# Editing an antibody Fv against a glutaredoxin-like protein

The surface this antibody Fv covers on its target, a glutaredoxin-like protein, combines positively charged helical side chains, a patch of aromatic and aliphatic residues, and polar loops. Every verdict on binding here comes from a prediction about the interface, and the structures too are computed rather than measured.

Target sequence: MSNHVTLYTTTWCPFCQRLTKALDRTNTPYTNIDVEQDLDAAAWVESVNDGNRVVPTVKYSDGTHATNPPASEVRRKLEELSS

Starting Fv: VH: DVQLQESGPSLVKPSQTLSLTCSVTGDSVSRDDWSWIRKFPGNRLEYMGYVNDKGNAAYNPSLKSRISITRDTSKNQYYLDLNSVTTEDTATYYCANYPLEYWGQGTLVTVSA VL: DIVLTQSPATLSVTPGNSVSLSCRASQSILNYLHWYQQKSHESPRLLIKFAFLPESGIPSRFSGSGSGTDFTLSINSVETEDFGMYFCQQGKPPVPTFGGGTKLEIK

Backbone model:
């Protein structure tokens, strides 16, 4: 299993929970980072969102990212990265 | 598109149980978390609680002794039961998804003798 | 637990003018504040997520700003369809809470 997808989340954010539940239902692999426990992760999230700590933010293994994406976008991107 | 529709009585007597149904179309109740919210006269909104994708519920502490939120995945519905109502429970009741992105139309429930 | 205080309670405006609506949190909620619009006889509509991020389909005249405890919803060039109630909402544990609302009405 490769880690093409990293989610930057908080444990209590309902948008984060909705995304992780949708990915879990389809067995979509991801690494999860809690931005409240990792200041460097929080800083990166802010750097790609005009200084705002928006969660969920997704980072892909090709260096691209997506802010608050739907699960279908994450799955499509993972398929591209896994080919 | 996801649509939610509240149904139930518009008038309930004090001390009775208020029971409402939310019918969900365009998504499966088993795939998401689902909320109840109410709006009092005077426009104050109160989050009541949710039922999650595994059927477990969490409630606003102010309602915890009186509230139950359940679901029936075969009917694609979820429910609110609020026990021992008083006139202070008169409100418009909304169902919504947990992040509160899409809401039902709301149903006014009046608690009166 | 977290109290959201909205001001003013009522804001009268002539269409075409710009307004700002305030929401203040009793403790820091970082960027985790959301704005809703509710017109007469309608359900609430999500406008702005995370203090600044517009929901899909929201007109560009709506914008949000702020972090920590002080938040603002701005409406550039108010249109007649914008009149109604505006609520802020925060989602930090133990439960989501809402502000008391601001009524935007025609002057």
């Amino acid at each position: 299993m490769s880690n093409h997808v990293t989610l930057y989340t908080t444990t209590w954010c309902p948008f984060c929970q909705r995304l992780t539940k949708a990915l879990d239902r389809t067995n979509t692999p991801y690494t999860n980072i809690d931005v409240e426990q990792d200041l460097d992760a929080a800083a990166w999230v802010e750097s790609v969102n005009d200084g705002n700590r928006v969660v969920p933010t997704v980072k892909y293994s090709d260096g691209t990212h997506a802010t608050n994406p739907p699960a279908s976008e994450v799955r499509r991107k993972l398929e591209e990265l896994s080919s | 598109d996801v649509q939610l529709q509240e149904s139930g009585p518009s008038l309930v007597k004090p001390s009775q149980t208020l029971s409402l149904t939310c019918s969900v179309t365009g998504d499966s109740v088993s795939r998401d978390d689902w909320s109840w919210i109410r709006k009092f006269p005077g426009n104050r909104l109160e989050y009541m609680g949710y039922v999650n994708d595994k059927g477990n519920a969490a409630y606003n502490p102010s309602l915890k002794s009186r509230i139950s939120i359940t679901r029936d995945t075969s009917k694609n519905q979820y429910y609110l039961d609020l026990n021992s109502v008083t006139t202070e429970d008169t409100a418009t009741y909304y169902c919504a998804n947990y992040p509160l992105e899409y809401w039902g139309q709301g149903t006014l429930v009046t608690v009166s003798a | 637990d977290i109290v959201l205080t909205q001001s003013p309670a009522t804001l009268s405006v002539t269409p075409g003018n710009s307004v700002s609506l305030s929401c203040r949190a009793s403790q820091s909620i970082l960027n985790y504040l959301h704005w809703y619009q509710q017109k007469s006889h309608e359900s609430p509509r999500l406008l702005i997520k995370f203090a600044f991020l517009p929901e899909s389909g929201i007109p560009s005249r709506f914008s949000g700003s702020g972090s920590g405890t002080d938040f603002t919803l701005s409406i550039n060039s108010v249109e007649t369809e914008d009149f109604g109630m505006y609520f802020c909402q925060q989602g930090k544990p133990p439960v989501p809470t809402f502000g008391g609302g601001t009524k935007l009405e025609i002057k």

HC and LC mark the binder's heavy and light chains, and numbering runs sequentially along each chain rather than following an antibody scheme. Each variant is built on and compared with the best design so far, called the reference.

## 1. LC Asn31 to Leu and LC Phe52 to Leu

With LC Asn31 to Leu and LC Phe52 to Leu, the binder is predicted to hold the target less firmly. In the starting design, LC Asn31 in CDR-L1 hydrogen-bonds to target Asn52 and the backbone of target Arg53, while LC Phe52 in CDR-L2 rests against target Asn52 and Val54. A leucine side chain cannot form those hydrogen bonds, but the variant has no reliable bound structure and neither edit can be singled out. Both are dropped.

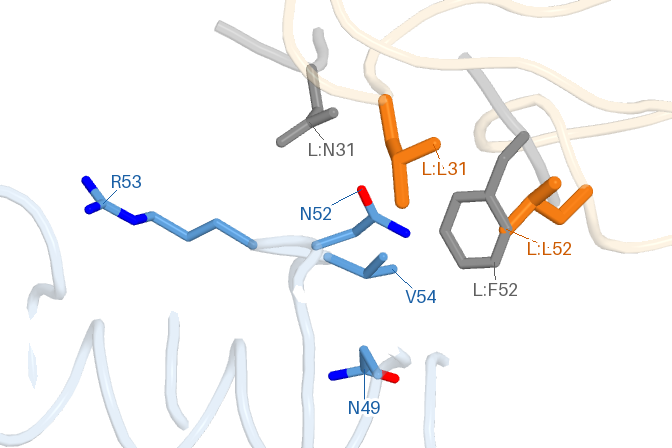
LC Asn31 to Leu and LC Phe52 to Leu, with old side chains in gray, new ones in orange, and target Asn49, Asn52, Arg53 and Val54 in blue. In every panel, a dashed line is a polar contact in that particular model; the text goes by what most predictions agree on, which may be fewer bonds.

## 2. HC Glu101 to Trp and LC Asn31 to Glu

The binder bearing HC Glu101 to Trp and LC Asn31 to Glu is expected to stick to the target worse than the reference. HC Glu101 in CDR-H3 lies against target Phe15 and forms a salt bridge with target Arg18. Tryptophan removes that charge, while the LC edit puts a longer, charged side chain in place of a hydrogen-bonding amide. The variant's placement is too uncertain to show which matters, and the starting design stays.

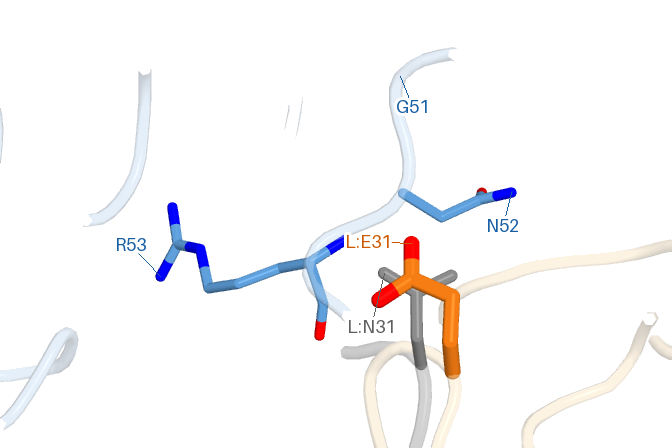
LC Asn31 to Glu beside target Gly51, Asn52 and Arg53.

## 3. LC Phe50 to Leu

As a result of LC Phe50 to Leu, predicted affinity is neither gained nor lost. This CDR-L2 ring sits among target Cys13, Phe15, Val54 and Val55. Leucine keeps only target Phe15 from that group and adds target Asn68, so a fairly large aliphatic side chain seems an adequate substitute. The edit is not kept.

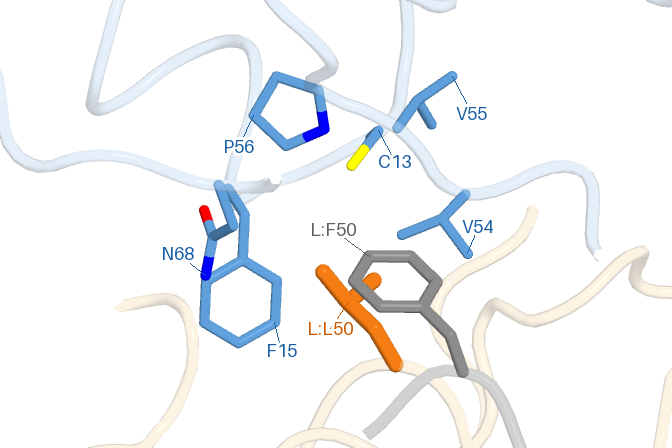
LC Phe50 to Leu among target Cys13, Phe15, Val54, Val55 and Asn68.

## 4. HC Arg31 to Glu

Our model estimates that HC Arg31 to Glu leaves binding about the same. Either residue at this CDR-H1 position lies along target Arg25 and hydrogen-bonds to it through the binder's backbone. Glutamate adds a salt bridge to that arginine, and LC Lys49 gains a hydrogen bond to target Asn68. The cost of stripping water from the charges may cancel the benefit. The reference is unchanged.

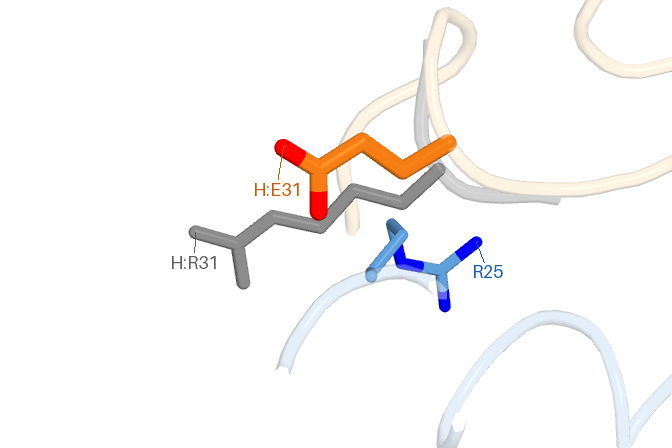
HC Arg31 to Glu next to target Arg25.

## 5. HC Pro99 to Ser and LC Lys92 to Tyr

Once HC Pro99 to Ser and LC Lys92 to Tyr are introduced, the modelled interaction strengthens. The CDR-H3 serine still touches target Pro14 and Phe15, the CDR-L3 tyrosine still meets target Trp12, and LC Lys49 gains a hydrogen bond to target Asn68. An aromatic ring may suit the tryptophan better, or losing proline may relax the loop, but the effects cannot be separated. Both edits enter the reference.

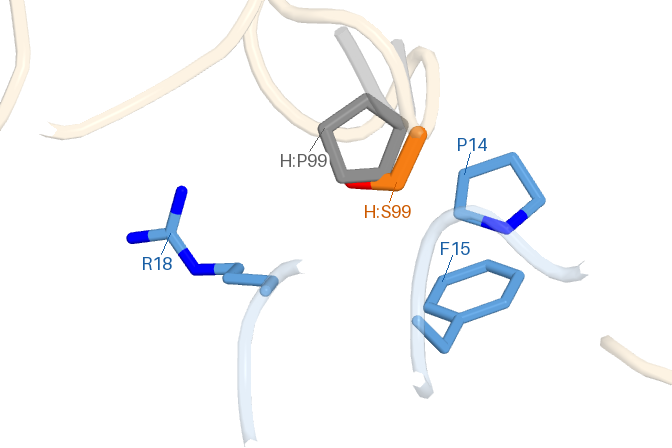
HC Pro99 to Ser with target Pro14, Phe15 and Arg18.

## 6. HC Tyr102 to Arg

Computationally, the binder carrying HC Tyr102 to Arg binds comparably to the reference. The CDR-H3 tyrosine only grazes target Arg18, and arginine finds no lasting contact, suggesting that the position contributes little. Tyrosine stays.

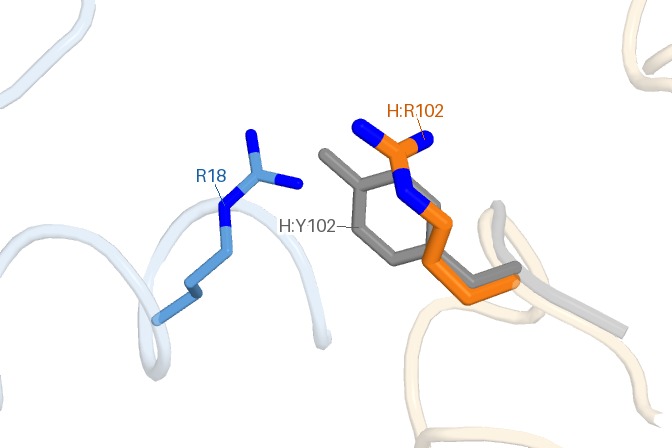
HC Tyr102 to Arg near target Arg18.

## 7. HC Arg31 to Trp

With HC Arg31 to Trp, the binder is predicted to hold the target more firmly. The old arginine puts a positive charge close to target Arg25. Tryptophan removes it while preserving the packing and backbone hydrogen bond, and HC Asp32 now nestles against target Arg18. Since glutamate also removes the repulsion without a gain, the likely benefit is a broad ring against the target's arginine. The edit is carried forward.

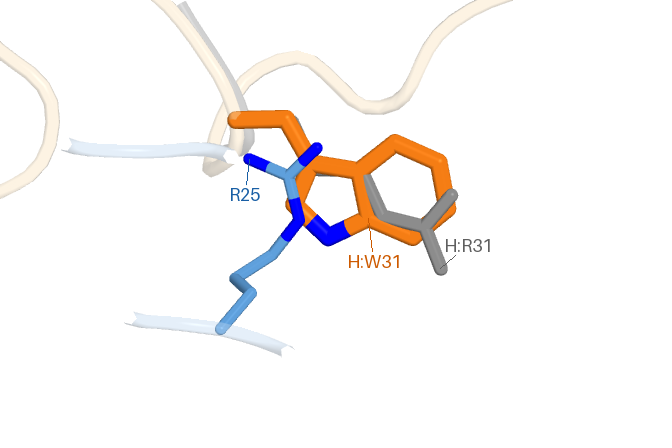
HC Arg31 to Trp beside target Arg25.

## 8. HC Ser99 to Asn and LC Lys49 to Leu

The binder bearing HC Ser99 to Asn and LC Lys49 to Leu is expected to stick far worse than the reference. Both positions still touch target Phe15, but HC Asn99 loses target Pro14, and LC Leu49, in the framework, cannot hydrogen-bond to target Asn68.

The disturbance spreads: target Arg18 trades its salt bridge with HC Asp27 for one with HC Glu101, LC Asn31 loses its bond to the target Arg53 backbone, and LC Phe50 leaves target Val55. Either edit could be responsible, and neither is kept.

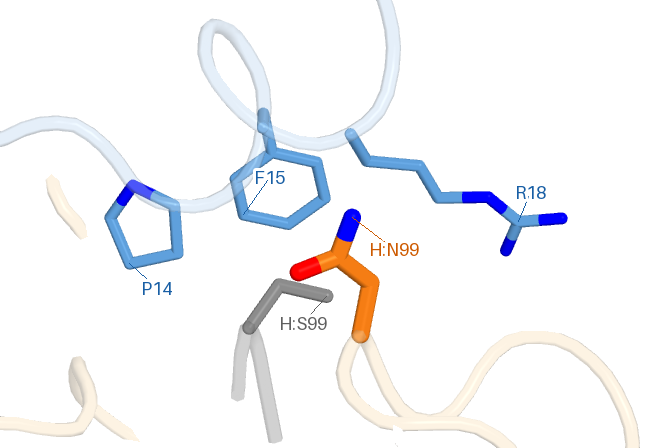
HC Ser99 to Asn with target Pro14, Phe15 and Arg18.

## 9. LC Asn31 to Ser

As a result of LC Asn31 to Ser, predicted affinity is gained. In the reference, the asparagine leans on target Asn52 and Arg53 and hydrogen-bonds to the latter's backbone. Serine instead touches and hydrogen-bonds to target Asn52, while HC Asp32 loses its packing against target Arg18. A short polar side chain appears to fit this target loop more comfortably. Serine joins the reference.

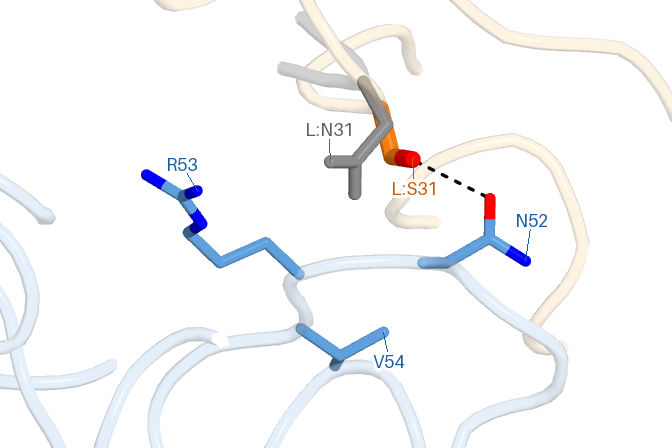
LC Asn31 to Ser beside target Asn52, Arg53 and Val54.

## 10. HC Tyr98 to His and LC Pro54 to Lys

Our model estimates that HC Tyr98 to His and LC Pro54 to Lys together boost binding. The CDR-H3 histidine rests on target Pro14 as tyrosine does, and LC position 54 in CDR-L2 has no stable target contact before or after. HC Asp32 regains its packing against target Arg18, but the contacts do not clearly explain the gain. Both edits are kept.

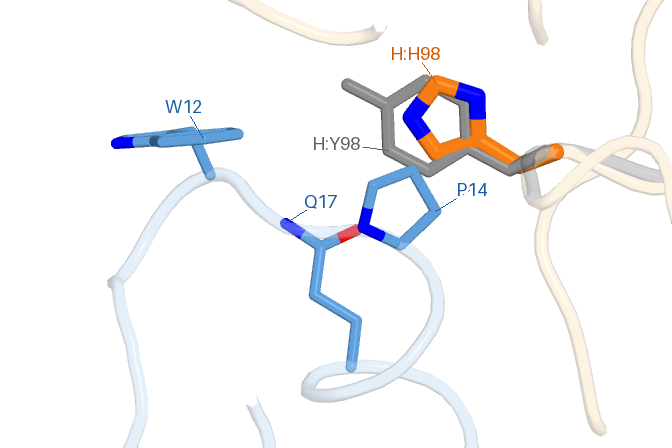
HC Tyr98 to His with target Trp12, Pro14 and Gln17.

## 11. LC Phe50 to Val

Once LC Phe50 to Val is introduced, the modelled interaction weakens sharply. Phenylalanine spans target Phe15, Val54 and Val55, whereas valine reaches only target Val54. LC Lys49 also loses its hydrogen bond to target Asn68, although HC Glu101 gains a salt bridge to target Arg18. Since leucine is tolerated and still touches target Phe15, reach probably matters more than aromaticity. Phenylalanine stays.

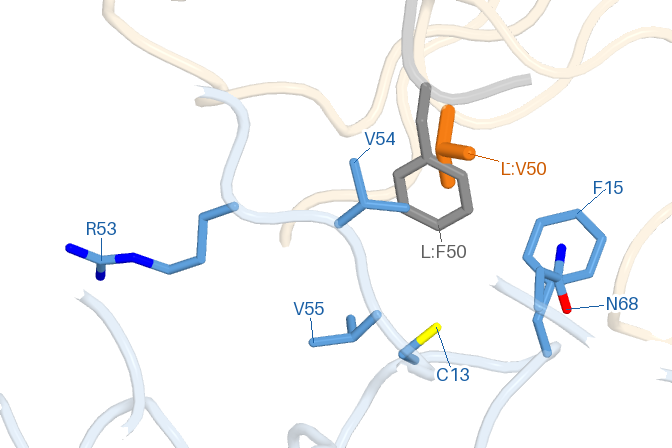
LC Phe50 to Val among target Cys13, Phe15, Val54, Val55 and Asn68.

## 12. HC Tyr102 to Phe

Computationally, the binder carrying HC Tyr102 to Phe binds on a par with the reference. Either ring just brushes target Arg18, so the hydroxyl seems dispensable. The edit is not adopted.

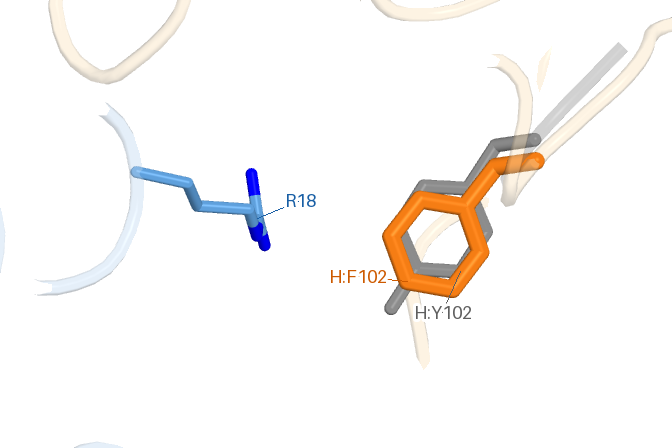
HC Tyr102 to Phe near target Arg18.

## 13. LC Tyr32 to Asp and LC Lys49 to His

With LC Tyr32 to Asp and LC Lys49 to His, the binder is predicted to hold the target much less firmly. The CDR-L1 aspartate still touches target Trp12. Histidine keeps the contact with target Phe15 and the hydrogen bond to target Asn68, and now packs against that asparagine, which LC Leu53 no longer does.

These modest shifts hardly account for so large a drop. Replacing a ring with a carboxylate beside tryptophan may be costly, as may losing lysine's charge and flexibility. Both edits are discarded.

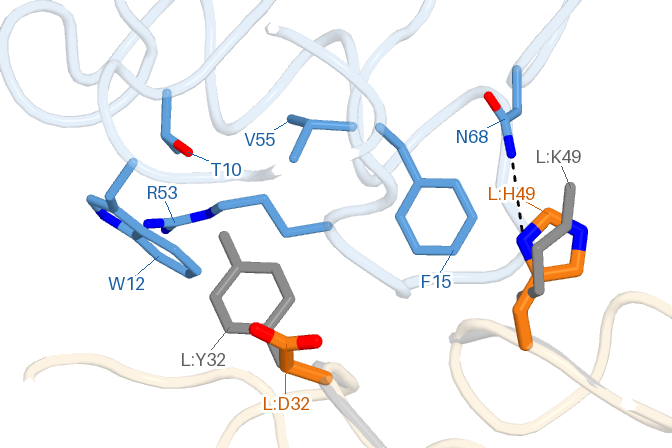
LC Lys49 to His and LC Tyr32 to Asp with target Trp12, Phe15, Val55 and Asn68.

## 14. HC Tyr102 to Trp and LC Phe52 to Val

The binder bearing HC Tyr102 to Trp and LC Phe52 to Val is expected to stick about as well as the reference. Tryptophan makes fuller contact with target Arg18, while valine keeps target Asn52 and loses target Val54. New hydrogen bonds link LC Ser31 to the target Arg53 backbone and the LC Gly66 backbone to target Asn52, and LC Phe50 reaches target Cys13. The added contacts bring no net predicted benefit, and the reference stands.

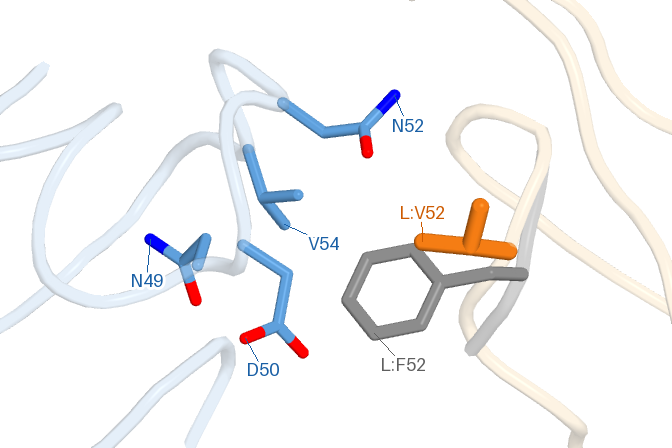
LC Phe52 to Val beside target Asn49, Asp50, Asn52 and Val54.

## 15. HC Trp31 to Lys and HC Asp32 to His

As a result of HC Trp31 to Lys and HC Asp32 to His, predicted affinity falls. Lysine retains the packing and backbone hydrogen bond with target Arg25. Histidine gives up aspartate's packing and salt bridge with target Arg18 and merely skims target Arg25. HC Asp27 also loses its bridge to target Arg18, while HC Glu101 gains one. A more positive CDR-H1 plausibly suits this basic surface poorly, though the lost ring may matter too. Neither edit is kept.

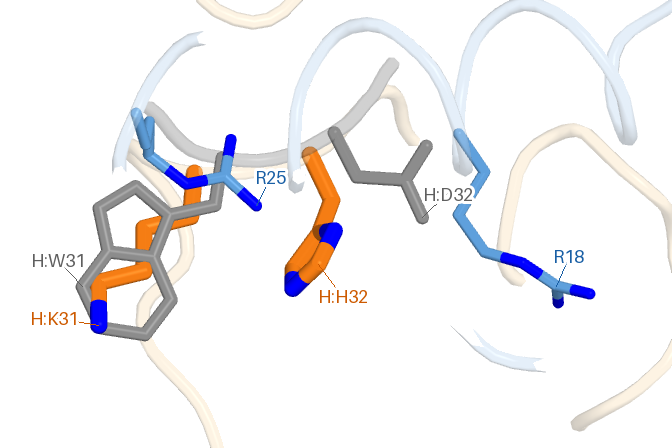
HC Trp31 to Lys and HC Asp32 to His with target Arg18 and Arg25.

## 16. LC Phe52 to Ala

Our model estimates that LC Phe52 to Ala boosts binding. Phenylalanine presses against target Asn52 and Val54, whereas alanine scarcely reaches target Asn52, and neighbouring LC Leu53 gains contact with target Thr67. Removing the bulk may let CDR-L2 settle better. Leucine and valine bring no gain here, but both are larger than alanine and each comes with a second edit. Alanine is carried forward.

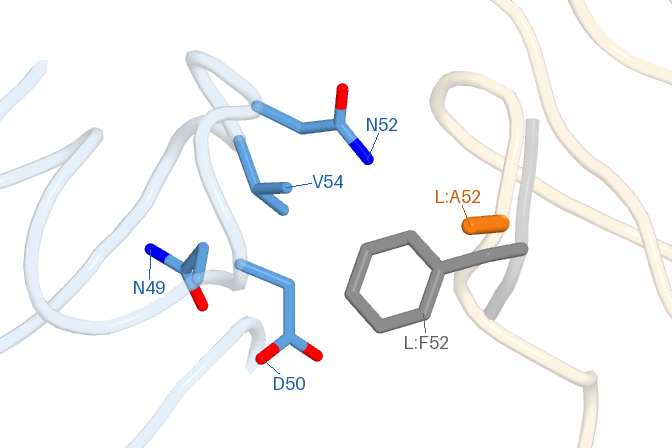
LC Phe52 to Ala beside target Asn49, Asp50, Asn52 and Val54.

## 17. HC Ser99 to Gly

Once HC Ser99 to Gly is introduced, the modelled interaction persists at about the same strength. Serine's packing against target Pro14 and Phe15 fades to a light touch, and HC Trp31 loses its backbone hydrogen bond to target Arg25. Neither contact appears essential. The reference keeps serine.

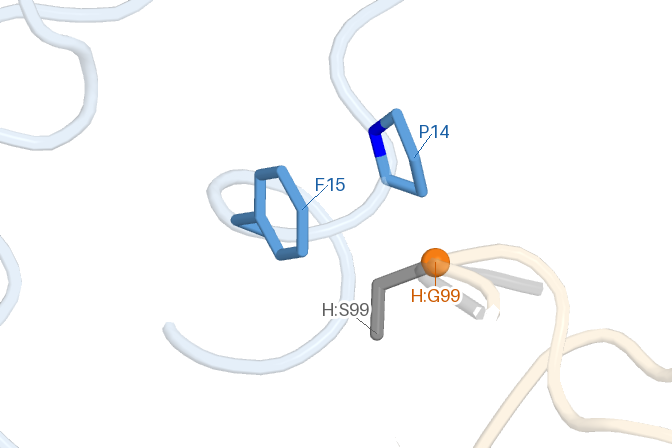
HC Ser99 to Gly with target Pro14 and Phe15.

## 18. HC Asp33 to His

Computationally, the binder carrying HC Asp33 to His binds comparably to the reference. This CDR-H1 position exchanges a salt bridge with target Lys21 for packing against it, and the HC Trp31 backbone again loses its bond to target Arg25. The packing may make up for the lost charge pair. Aspartate stays.

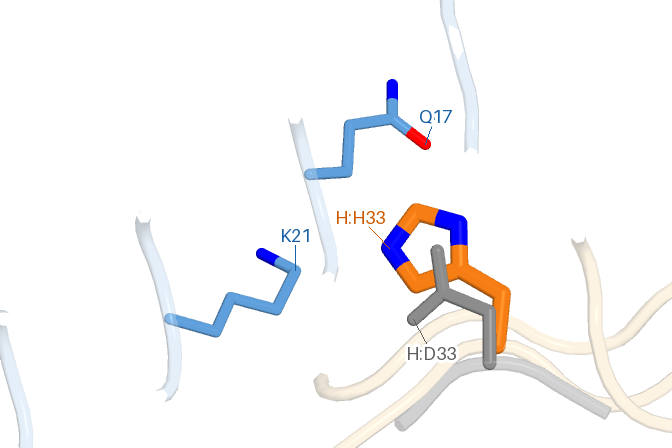
HC Asp33 to His near target Gln17 and Lys21.

## The resulting design

The best design is variant 16, which is predicted to bind far better than the start and has a confidently modelled interface. Its HC edits are Arg31 to Trp, Tyr98 to His and Pro99 to Ser. Its LC edits are Asn31 to Ser, Phe52 to Ala, Pro54 to Lys and Lys92 to Tyr.

Final Fv: VH: DVQLQESGPSLVKPSQTLSLTCSVTGDSVSWDDWSWIRKFPGNRLEYMGYVNDKGNAAYNPSLKSRISITRDTSKNQYYLDLNSVTTEDTATYYCANHSLEYWGQGTLVTVSA VL: DIVLTQSPATLSVTPGNSVSLSCRASQSILSYLHWYQQKSHESPRLLIKFAALKESGIPSRFSGSGSGTDFTLSINSVETEDFGMYFCQQGYPPVPTFGGGTKLEIK

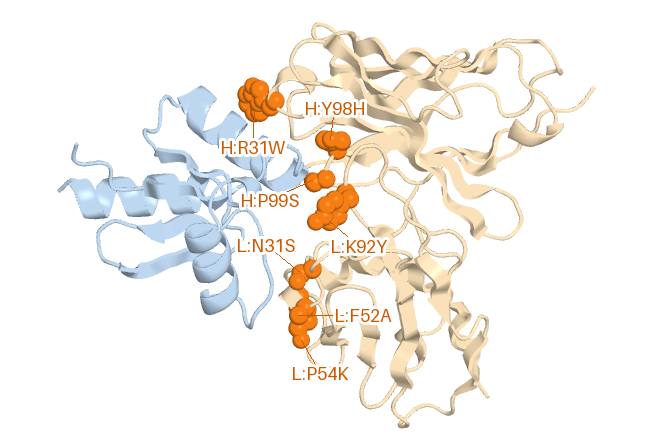
The whole final complex, with the target in pale blue, the binder in pale orange, and side chains that differ from the start as orange spheres.

## What this target wants from a binder

On the basic helical surface, the predictions favor acidic partners and a large ring. HC Asp27 and Asp32 pair with target Arg18, HC Asp33 and Asp53 pair with target Lys21, and HC Trp31 lies against target Arg25. Histidine can stand in at HC 33.

On the hydrophobic patch, they favor a nonpolar side chain at LC 50 long enough to reach target Phe15, such as phenylalanine or leucine. The best design also surrounds target Trp12 with LC Tyr32, Tyr92 and Pro93, covers target Pro14 with HC His98 and Ser99, and links LC Lys49 to target Phe15 and Asn68, although support for these choices comes from contacts and paired edits. Beside target Asn52, single edits favor small residues: serine at LC 31 and alanine at LC 52.

The predictions argue against valine at LC 50 and, less certainly, against replacing LC Lys49, putting an acid at LC 32, using leucine or glutamate at LC 31, or making CDR-H1 more positive. HC 102 offers little to gain, and an added contact or salt bridge does not by itself improve predicted binding.